The surface we set out to look at today was mostly helical. One stretch offered an arginine, an aspartate and neighbouring glutamines, another an aspartate, a threonine and a leucine, and a short loop added a serine and a further leucine. It belonged to a tail terminator protein from Acetobacteraceae, and the binder covering it was a nanobody of 115 residues.

The target sequence, possibly a single domain of the protein, was: MLSDTVWNDAYARASRVADQQSLPLVDVLMQPAEERPDIHWRMETQTSRSDRLGLGESAMEEEGEIALHLTMRVSRISTPDALTLCKTMSTMFRAQMREDAPWPDGLFYDGQSLYPPDPDATGNWISMSLMIRYRYQVYLL

The starting nanobody was: QLQLVESGGGLVQAGGSMRLSCAASRNVYKIPVGWHRQAPGKQRELVAKIFLTLTSYADSVKGRFTISRDNTKNTVYLQMNSLKVEDTAVYYCAALDLLGDWAYWGQGTQVTVSS

In silico complex, binder last:
């Protein structure tokens, strides 16, 4: 469902911002709990769907969301600073940045939403989730 | 626009200390600012970076250099201790733009470490 083009572009943008922030971007499947950095980004895919783009054209449109979780150990960063980290990440995916960082052909980032802090089951970790909505249009043949 | 002006460079003996200053034209708490250096015949390298309360350092300077910021003066500092001859370089203050490029540069300040 999720295209390699979408994953690769989103990961490259997220990695660039995380590096600018001096924060790691970790793989949610690979990080041992005892070695998790006190503040880090995690990227994951959400369910996406594909539909035919208009009648009479050989085109498909994939749409969905990329989740970017700012994950923090409790008491390591202030709320205003965490919000700044999230705002800076979201800016890399805004339409107004298109001419300075062009999206791959057919890829559009249509909006972002930020979910409030969400503690984990232990209460030792808090995440703020940034959802990046996208559309990806692929012309068949 | 953002302007950056470095000062504080000069000649220092090995083992000595020096502090560089980077005066910014506006508050830079929410803008990643870094010190870069370029030694003769080498590529420019990032030495230290500050953003919010977060800092990072090149391995070659960890434990010897400290980056800091005074938000009331819009100034970023690089405290360099235990200086070595290989620290000799032109030091530049730079800031990232929204795309993650080092787009704003000062004109640089020379640091020379003599043995």
């Amino acid at each position: 469902m999720l295209s390699d083009t979408v994953w690769n572009d989103a990961y490259a943008r997220a990695s660039r911002v995380a590096d600018q922030q001096s924060l790691p971007l970790v793989d949610v499947l690979m990080q041992p709990a005892e070695e998790r950095p006190d503040i880090h980004w995690r990227m994951e895919t959400q369910t996406s769907r594909s539909d035919r783009l208009g009648l009479g054209e050989s085109a498909m449109e994939e749409e969905g969301e990329i989740a970017l979780h700012l994950t923090m150990r409790v008491s390591r960063i202030s709320t205003p600073d965490a919000l700044t980290l999230c705002k800076t990440m979201s800016t890399m995916f805004r339409a107004q940045m298109r001419e300075d960082a062009p999206w791959p052909d057919g890829l559009f980032y249509d909006g972002q939403s930020l979910y409030p802090p969400d503690p984990d089951a232990t209460g030792n970790w808090i995440s703020m989730s940034l959802m990046i909505r996208y559309r990806y249009q692929v012309y068949l043949l | 626009q953002l302007q950056l002006v470095e000062s504080g460079g000069g000649l220092v003996q090995a083992g000595g200390s020096m502090r560089l200053s980077c005066a910014a034209s506006r508050n830079v708490y929410k803008i990643p600012v870094g010190w870069h250096r370029q030694a003769p015949g080498k590529q420019r390298e990032l030495v230290a970076k500050i953003f919010l309360t977060l800092t990072s350092y090149a391995d070659s300077v960890k434990g010897r250099f400290t980056i800091s910021r005074d938000n009331t003066k819009n100034t970023v500092y690089l405290q360099m201790n235990s200086l070595k001859v290989e620290d000799t370089a032109v030091y530049y203050c730079a800031a990232l733009d929204l795309l993650g490029d080092w787009a704003y540069w000062g004109q640089g300040t020379q640091v020379t470490v003599s043995s």

Every structure here was modelled, and every verdict on binding was predicted from the modelled interface rather than measured. Residues were numbered sequentially along each chain, without an antibody scheme.

At the outset, the binder's Tyr29, in CDR1, met target Asp81. CDR2 gathered Phe51, Leu52 and Leu54 around target Leu85, and CDR3 reached target Arg16 and Gln20. Each variant was made from, and compared with, the best design so far, which I'll call the incumbent.

The first variant changed binder Pro32 to Leu, in CDR1, where the proline only grazed target Gln20. It ranked better and became the incumbent. The leucine packed against Gln20, which also gained a hydrogen bond from the backbone of binder Gly100. A longer side chain probably filled space that proline had left open.

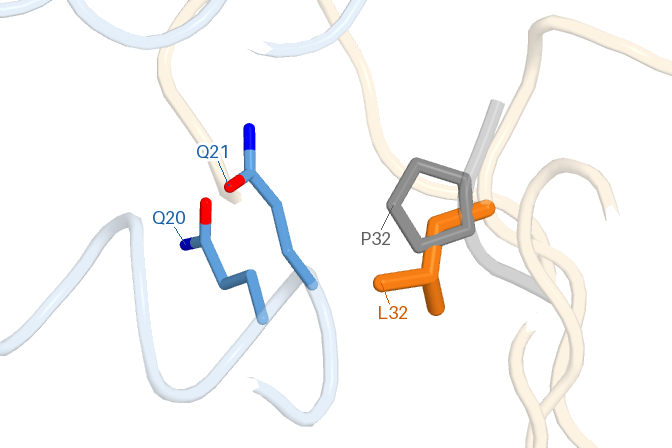
Binder Pro32 to Leu beside target Gln20 and Gln21, with the old side chain gray, the new one orange and target residues blue. Dashes in these pictures mark polar contacts in a single prediction; a bond that most other predictions lack is treated as absent in the text.

Next came binder Lys30 to Leu, replacing a CDR1 lysine that lay against target Thr84. Predicted affinity was far lower, and the nanobody could not be placed reliably. Perhaps a purely hydrophobic side chain suited this position poorly.

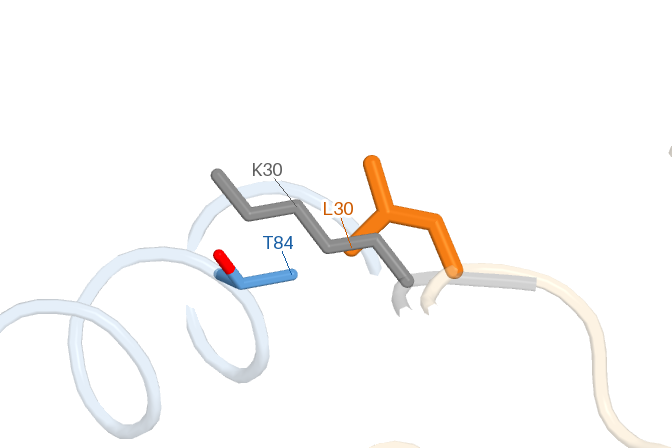
Binder Lys30 to Leu, with target Thr84.

The same lysine, still resting on target Thr84, was then changed another way, Lys30 to Asn. This ranked about the same, so the incumbent stayed. Asparagine scarcely reached Thr84, which suggested that the lysine's packing was dispensable and that staying polar mattered more.

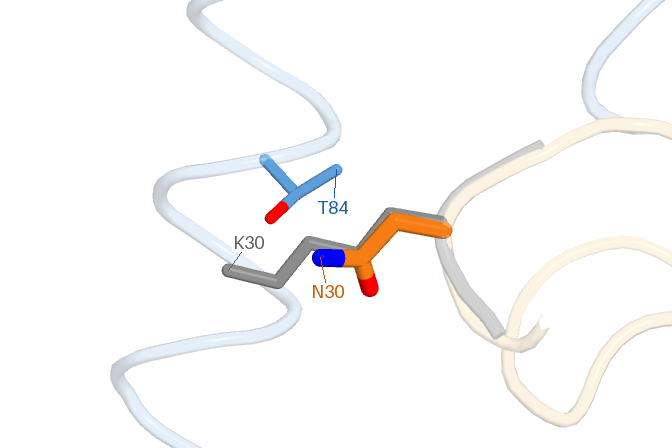
Binder Lys30 to Asn, with target Thr84.

Binder Val28 to Thr altered a CDR1 residue with no lasting target contact. Predicted affinity was essentially unchanged, and valine was retained. Threonine made no steady contact either. Elsewhere, binder Gly100 lost its hydrogen bond to target Gln20, and binder Asp101 its salt bridge to target Arg16, apparently at little cost.

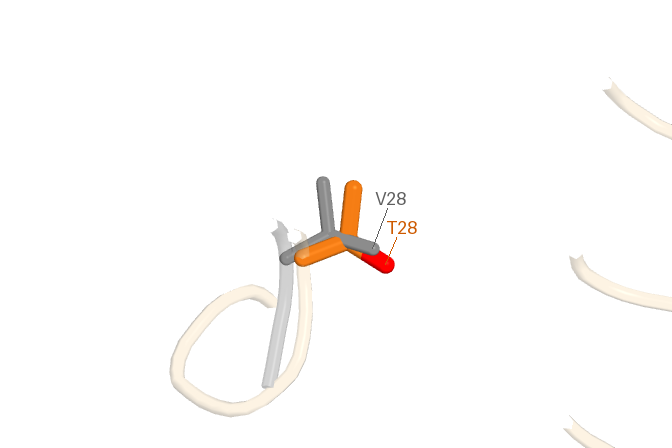
Binder Val28 to Thr, with no target residue near enough to draw.

Over in CDR2, binder Leu54 to Ile reshaped a side chain that leaned on target Leu23. The variant ranked worse and was dropped. Yet isoleucine touched target Ser22, Leu23 and Leu85, so the contacts alone did not explain the loss. Branching nearer the backbone may have made the fit less comfortable.

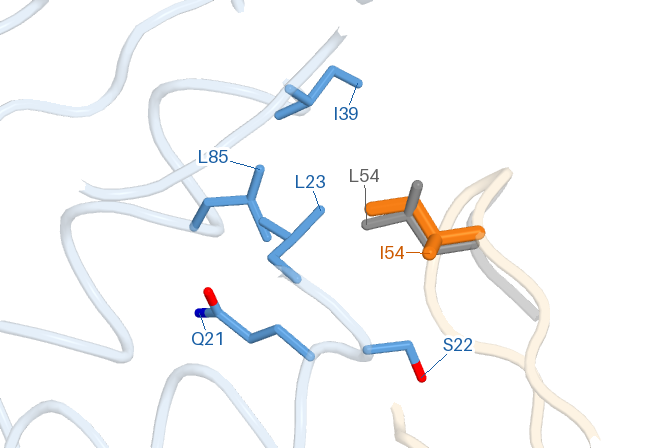
Binder Leu54 to Ile among target Gln21, Ser22, Leu23, Ile39 and Leu85.

Then two binder substitutions came together, Leu52 to Arg in CDR2 and Gly100 to Tyr in CDR3. The leucine had nestled against target Asp81, Thr84 and Leu85, while the glycine's backbone hydrogen-bonded to target Arg16 and Gln20. Predicted affinity decreased sharply, and no dependable complex emerged. Burying a charge or crowding the glycine's position could each have been responsible.

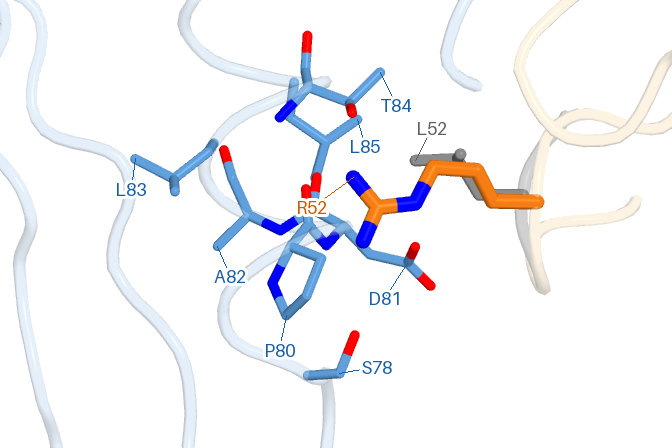
Binder Leu52 to Arg, overlaid on the earlier design's pose, near target Asp81, Thr84 and Leu85.

Another pair, both in the binder's CDR2, was Phe51 to His and Thr55 to His. The phenylalanine had lain against target Gln21, Thr84 and Leu85, and the threonine just brushed target Ser22. This variant ranked far worse, with its placement uncertain. A smaller, more polar ring at 51 plausibly weakened the packing, although neither substitution was tested alone.

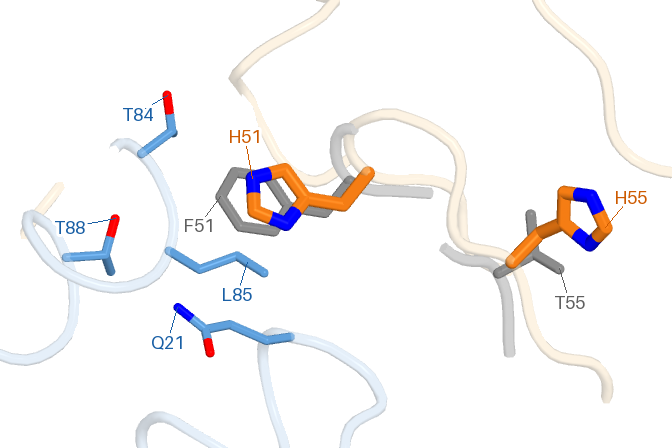
Binder Phe51 to His and Thr55 to His, with target Gln21, Thr84, Leu85 and Thr88.

Binder Leu52 to Phe was combined with Ser56 to Asn. The leucine had touched target Asp81, Thr84 and Leu85, and the serine, also in CDR2, lightly met target Ser22. Predicted affinity was much lower, and the model gave no trustworthy arrangement. Phenylalanine kept the hydrophobic character, so its bulk may have been the trouble, or the asparagine may have been.

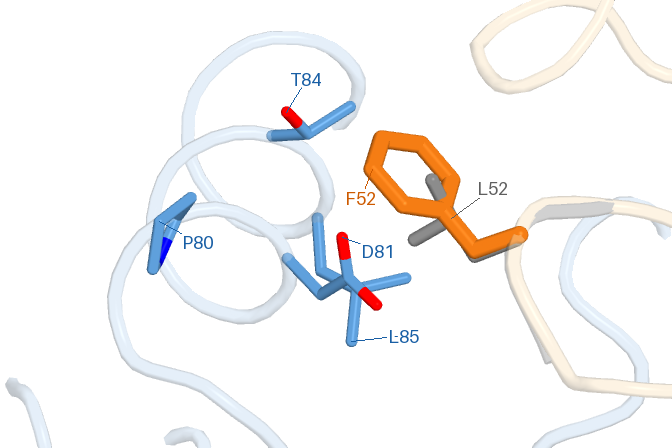
Binder Leu52 to Phe, overlaid on the earlier design's pose, with target Pro80, Asp81, Thr84 and Leu85.

The following variant changed binder Leu32 to Ile and Leu54 to His, where the leucines had contacted target Gln20 and Leu23 respectively. It ranked far worse and had no well-defined binding position. A polar histidine facing a target leucine seemed a likely mismatch, but this pairing could not apportion the blame.

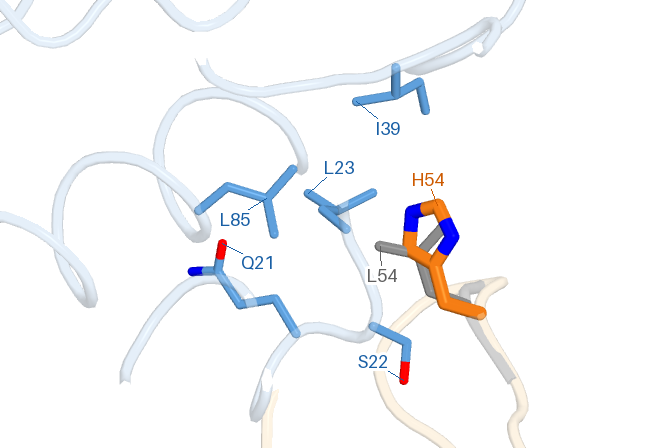
Binder Leu54 to His among target Gln21, Ser22, Leu23, Ile39 and Leu85.

Binder Leu32 to Ile also appeared alongside Leu96 to Ala, in CDR3. Both leucines had pressed on target Gln20. Predicted affinity increased, and this became the incumbent, carrying both substitutions. Ile32 still packed against Gln20, whereas Ala96 had no steady target contact. Two bulky residues may have crowded that glutamine. The result also pointed to His54 as the likelier problem in the preceding variant.

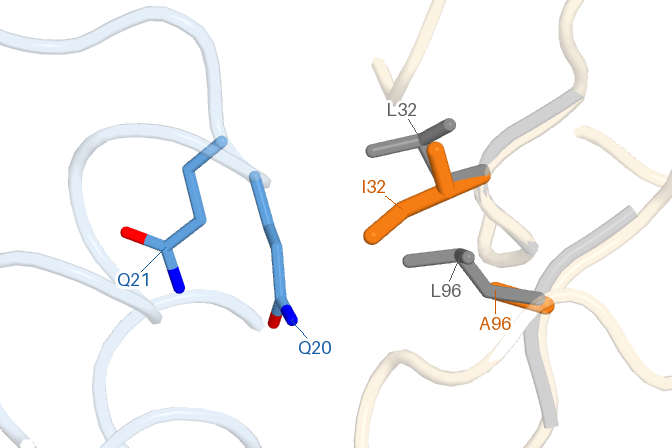
Binder Leu32 to Ile and Leu96 to Ala, with target Gln20 and Gln21.

On that background came binder Leu52 to Asn, by itself, at the contact with target Asp81, Thr84 and Leu85. The variant ranked far worse, leaving no reliable interface to inspect. Here the loss could be assigned to one position. Asparagine was close to leucine in size but polar, so this spot probably needed a hydrophobic side chain.

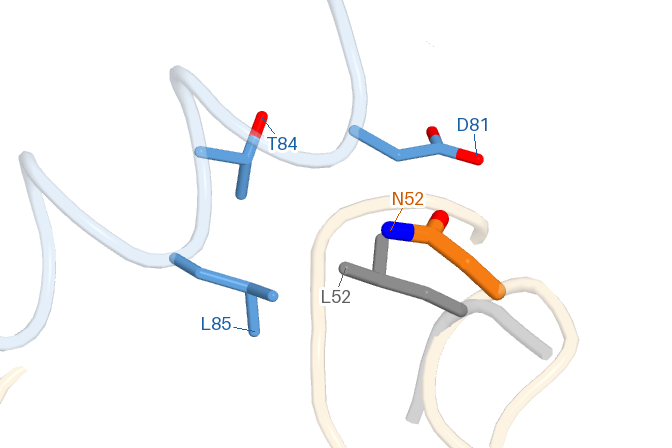
Binder Leu52 to Asn, with target Asp81, Thr84 and Leu85.

In CDR3, binder Asp101 to Trp removed an aspartate that formed a salt bridge with target Arg16 but also sat near the like charge of target Asp100. Predicted affinity held about level, and the incumbent remained. Tryptophan packed against Arg16, while binder Leu99 lost contact with target Arg98. New packing and relief from repulsion may have offset what was lost.

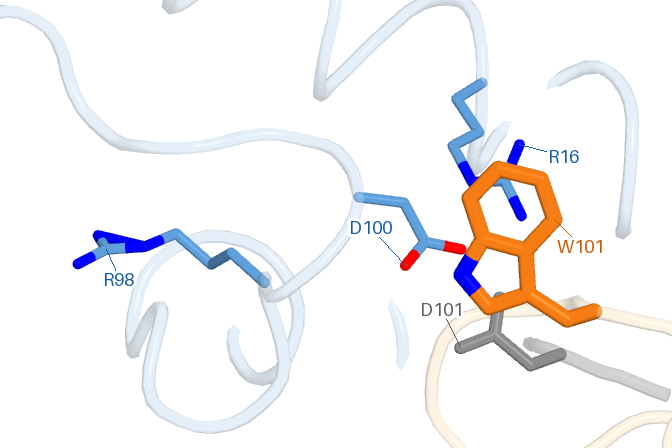
Binder Asp101 to Trp, with target Arg16, Arg98 and Asp100.

Binder Tyr29 to Arg was paired with Leu54 to Glu. The tyrosine had both hydrogen-bonded to and rested on target Asp81, and the leucine had touched target Leu23. Predicted affinity decreased steeply, and the docking was unresolved. Arginine might in principle have paired with the aspartate, but losing the ring, setting a charge against a leucine, or both, probably cost more.

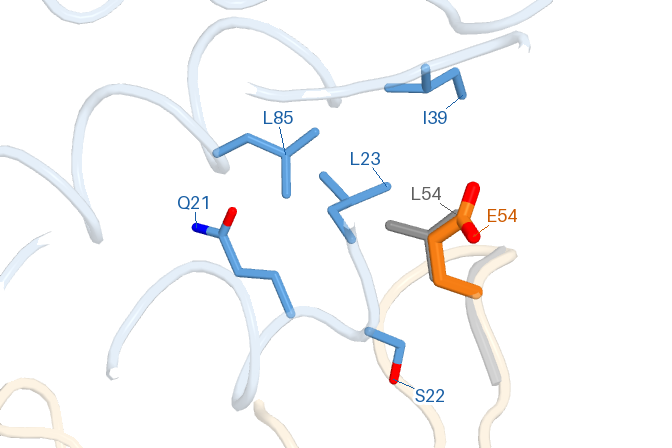
Binder Leu54 to Glu, overlaid on the earlier design's pose, near target Leu23, Ile39 and Leu85.

Binder Asp101 to Ile returned to the aspartate that paired with target Arg16 and lay close to target Asp100. The ranking hardly moved, so aspartate stayed. Isoleucine only skimmed those two residues, and the backbone of binder Leu99 gained a hydrogen bond to Arg16. As with tryptophan, the salt bridge seemed replaceable, perhaps because nearby repulsion had cancelled much of its benefit.

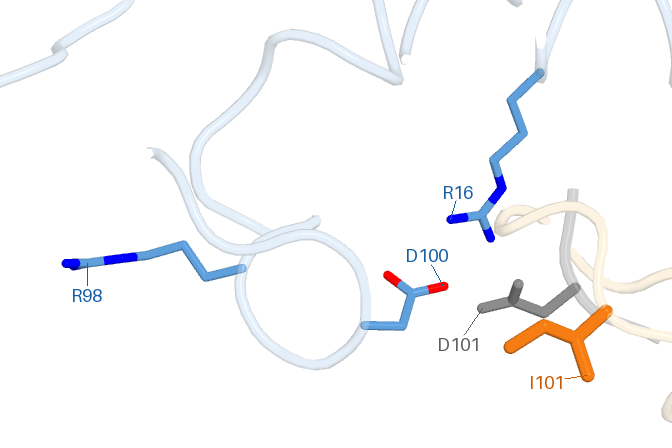
Binder Asp101 to Ile, with target Arg16, Arg98 and Asp100.

Next were binder Leu52 to Val and Ser56 to Asn. The leucine had sat against target Asp81, Thr84 and Leu85, and in this incumbent the serine hydrogen-bonded to target Ser22. The pair ranked far worse, without a credible placement. Valine may have been too short, although Asn56 was present both here and with Phe52, and could have contributed to either loss.

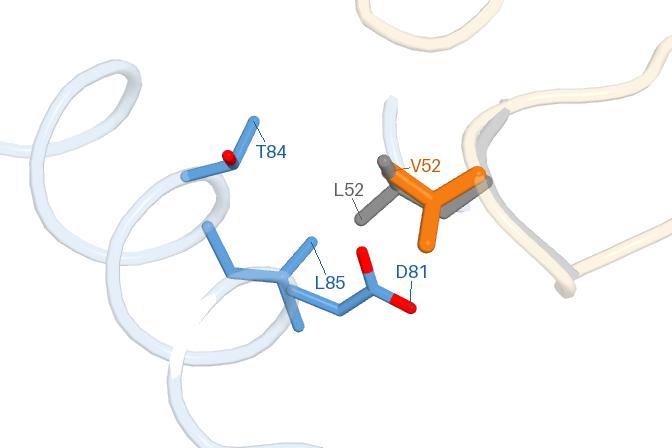
Binder Leu52 to Val, with target Asp81, Thr84 and Leu85.

Binder Phe51 to Tyr and Leu52 to Arg changed neighbours that shared target Thr84 and Leu85, with the phenylalanine also reaching target Gln21 and the leucine target Asp81. Predicted affinity was far lower, and the complex was too uncertain to yield contacts. Adding a hydroxyl and a charge likely disrupted the hydrophobic cluster, though tyrosine's own effect remained unknown.

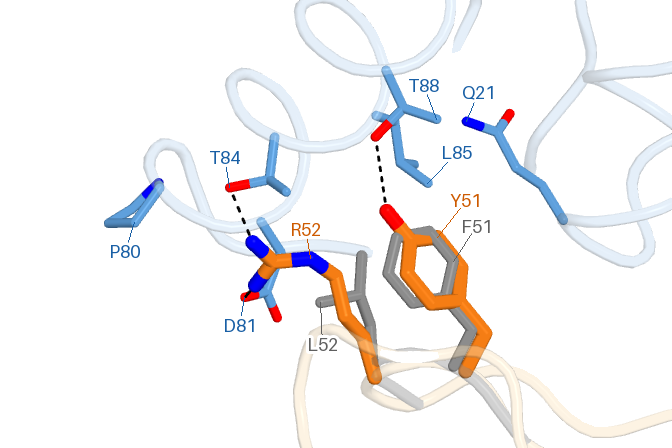
Binder Phe51 to Tyr and Leu52 to Arg, near target Gln21, Asp81, Thr84 and Leu85.

Back in CDR1, binder Lys30 to Asn came with Ile32 to Leu. The lysine had leaned on target Thr84, and the isoleucine on target Gln20. This ranked better and took over as incumbent. Asn30 made only glancing contact with Thr84, and Leu32 kept the packing on Gln20. Farther off, binder Leu99 gained a backbone hydrogen bond to target Arg16 and packing against target Met92. The loops may have settled differently, but neither substitution could take sole credit.

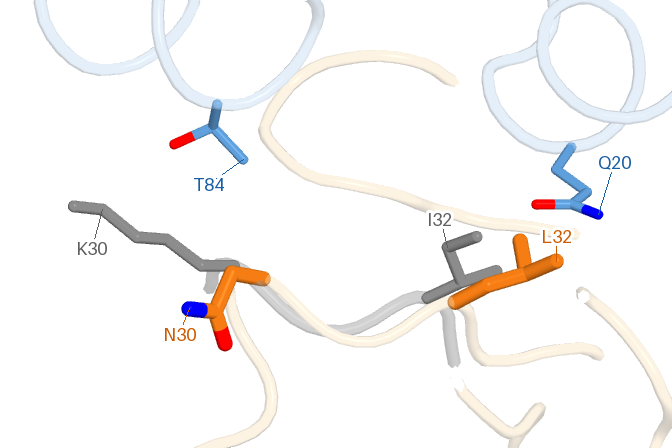
Binder Ile32 to Leu and Lys30 to Asn, with target Gln20 and Thr84.

Binder Tyr29 to Ile replaced the tyrosine that lay on target Asp81 and hydrogen-bonded to it. Predicted affinity decreased greatly, and the nanobody found no convincing position. Isoleucine offered neither a hydroxyl nor a flat ring, and either absence could have mattered.

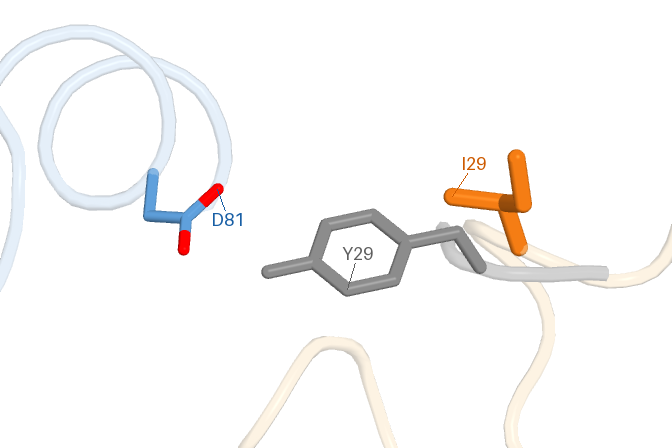
Binder Tyr29 to Ile, with target Asp81.

The best design overall therefore differed from the start by Lys30 to Asn, Pro32 to Leu and Leu96 to Ala. It ranked far better than the starting nanobody, with moderate confidence in its predicted interface. Only Ala96 separated it from the earlier variant testing Lys30 to Asn alone, which had merely matched an older incumbent, so the alanine appeared helpful in that setting.

Its sequence was: QLQLVESGGGLVQAGGSMRLSCAASRNVYNILVGWHRQAPGKQRELVAKIFLTLTSYADSVKGRFTISRDNTKNTVYLQMNSLKVEDTAVYYCAAADLLGDWAYWGQGTQVTVSS

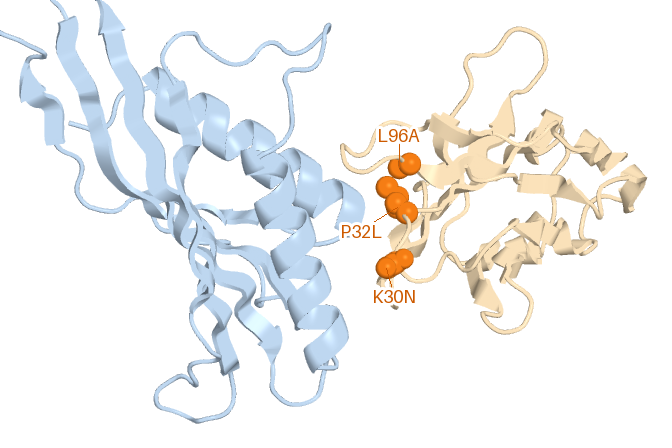
The whole final complex, with the target pale blue, the binder pale orange and side chains that differ from the start as orange spheres.

So what did this target want from a binder? The predictions favored a hydrophobic cluster of binder Phe51, Leu52 and Leu54 over target Leu85 and its neighbours, with binder Tyr29 on target Asp81. Single substitutions supported keeping Tyr29, Leu52 and Leu54, while the case for Phe51 rested on its contacts and on paired changes. Around that core, binder Lys49 paired with target Asp19, binder Ser56 with target Ser22, and binder Leu99 lay against target Met92, Ala95 and Arg98 while its backbone bonded to Arg16 and Gln20, though none of these three was tested alone.

Near target Gln20, predicted affinity was higher with leucine or isoleucine at binder position 32 and a small alanine at 96. Binder position 30 accepted polar lysine or asparagine, while 28 and 101 tolerated the changes tried. What the predictions argued against was leucine at 30, isoleucine at 29 or 54, and polar or charged side chains in the hydrophobic cluster, above all at 52, where every variant that gave up the leucine ranked far worse.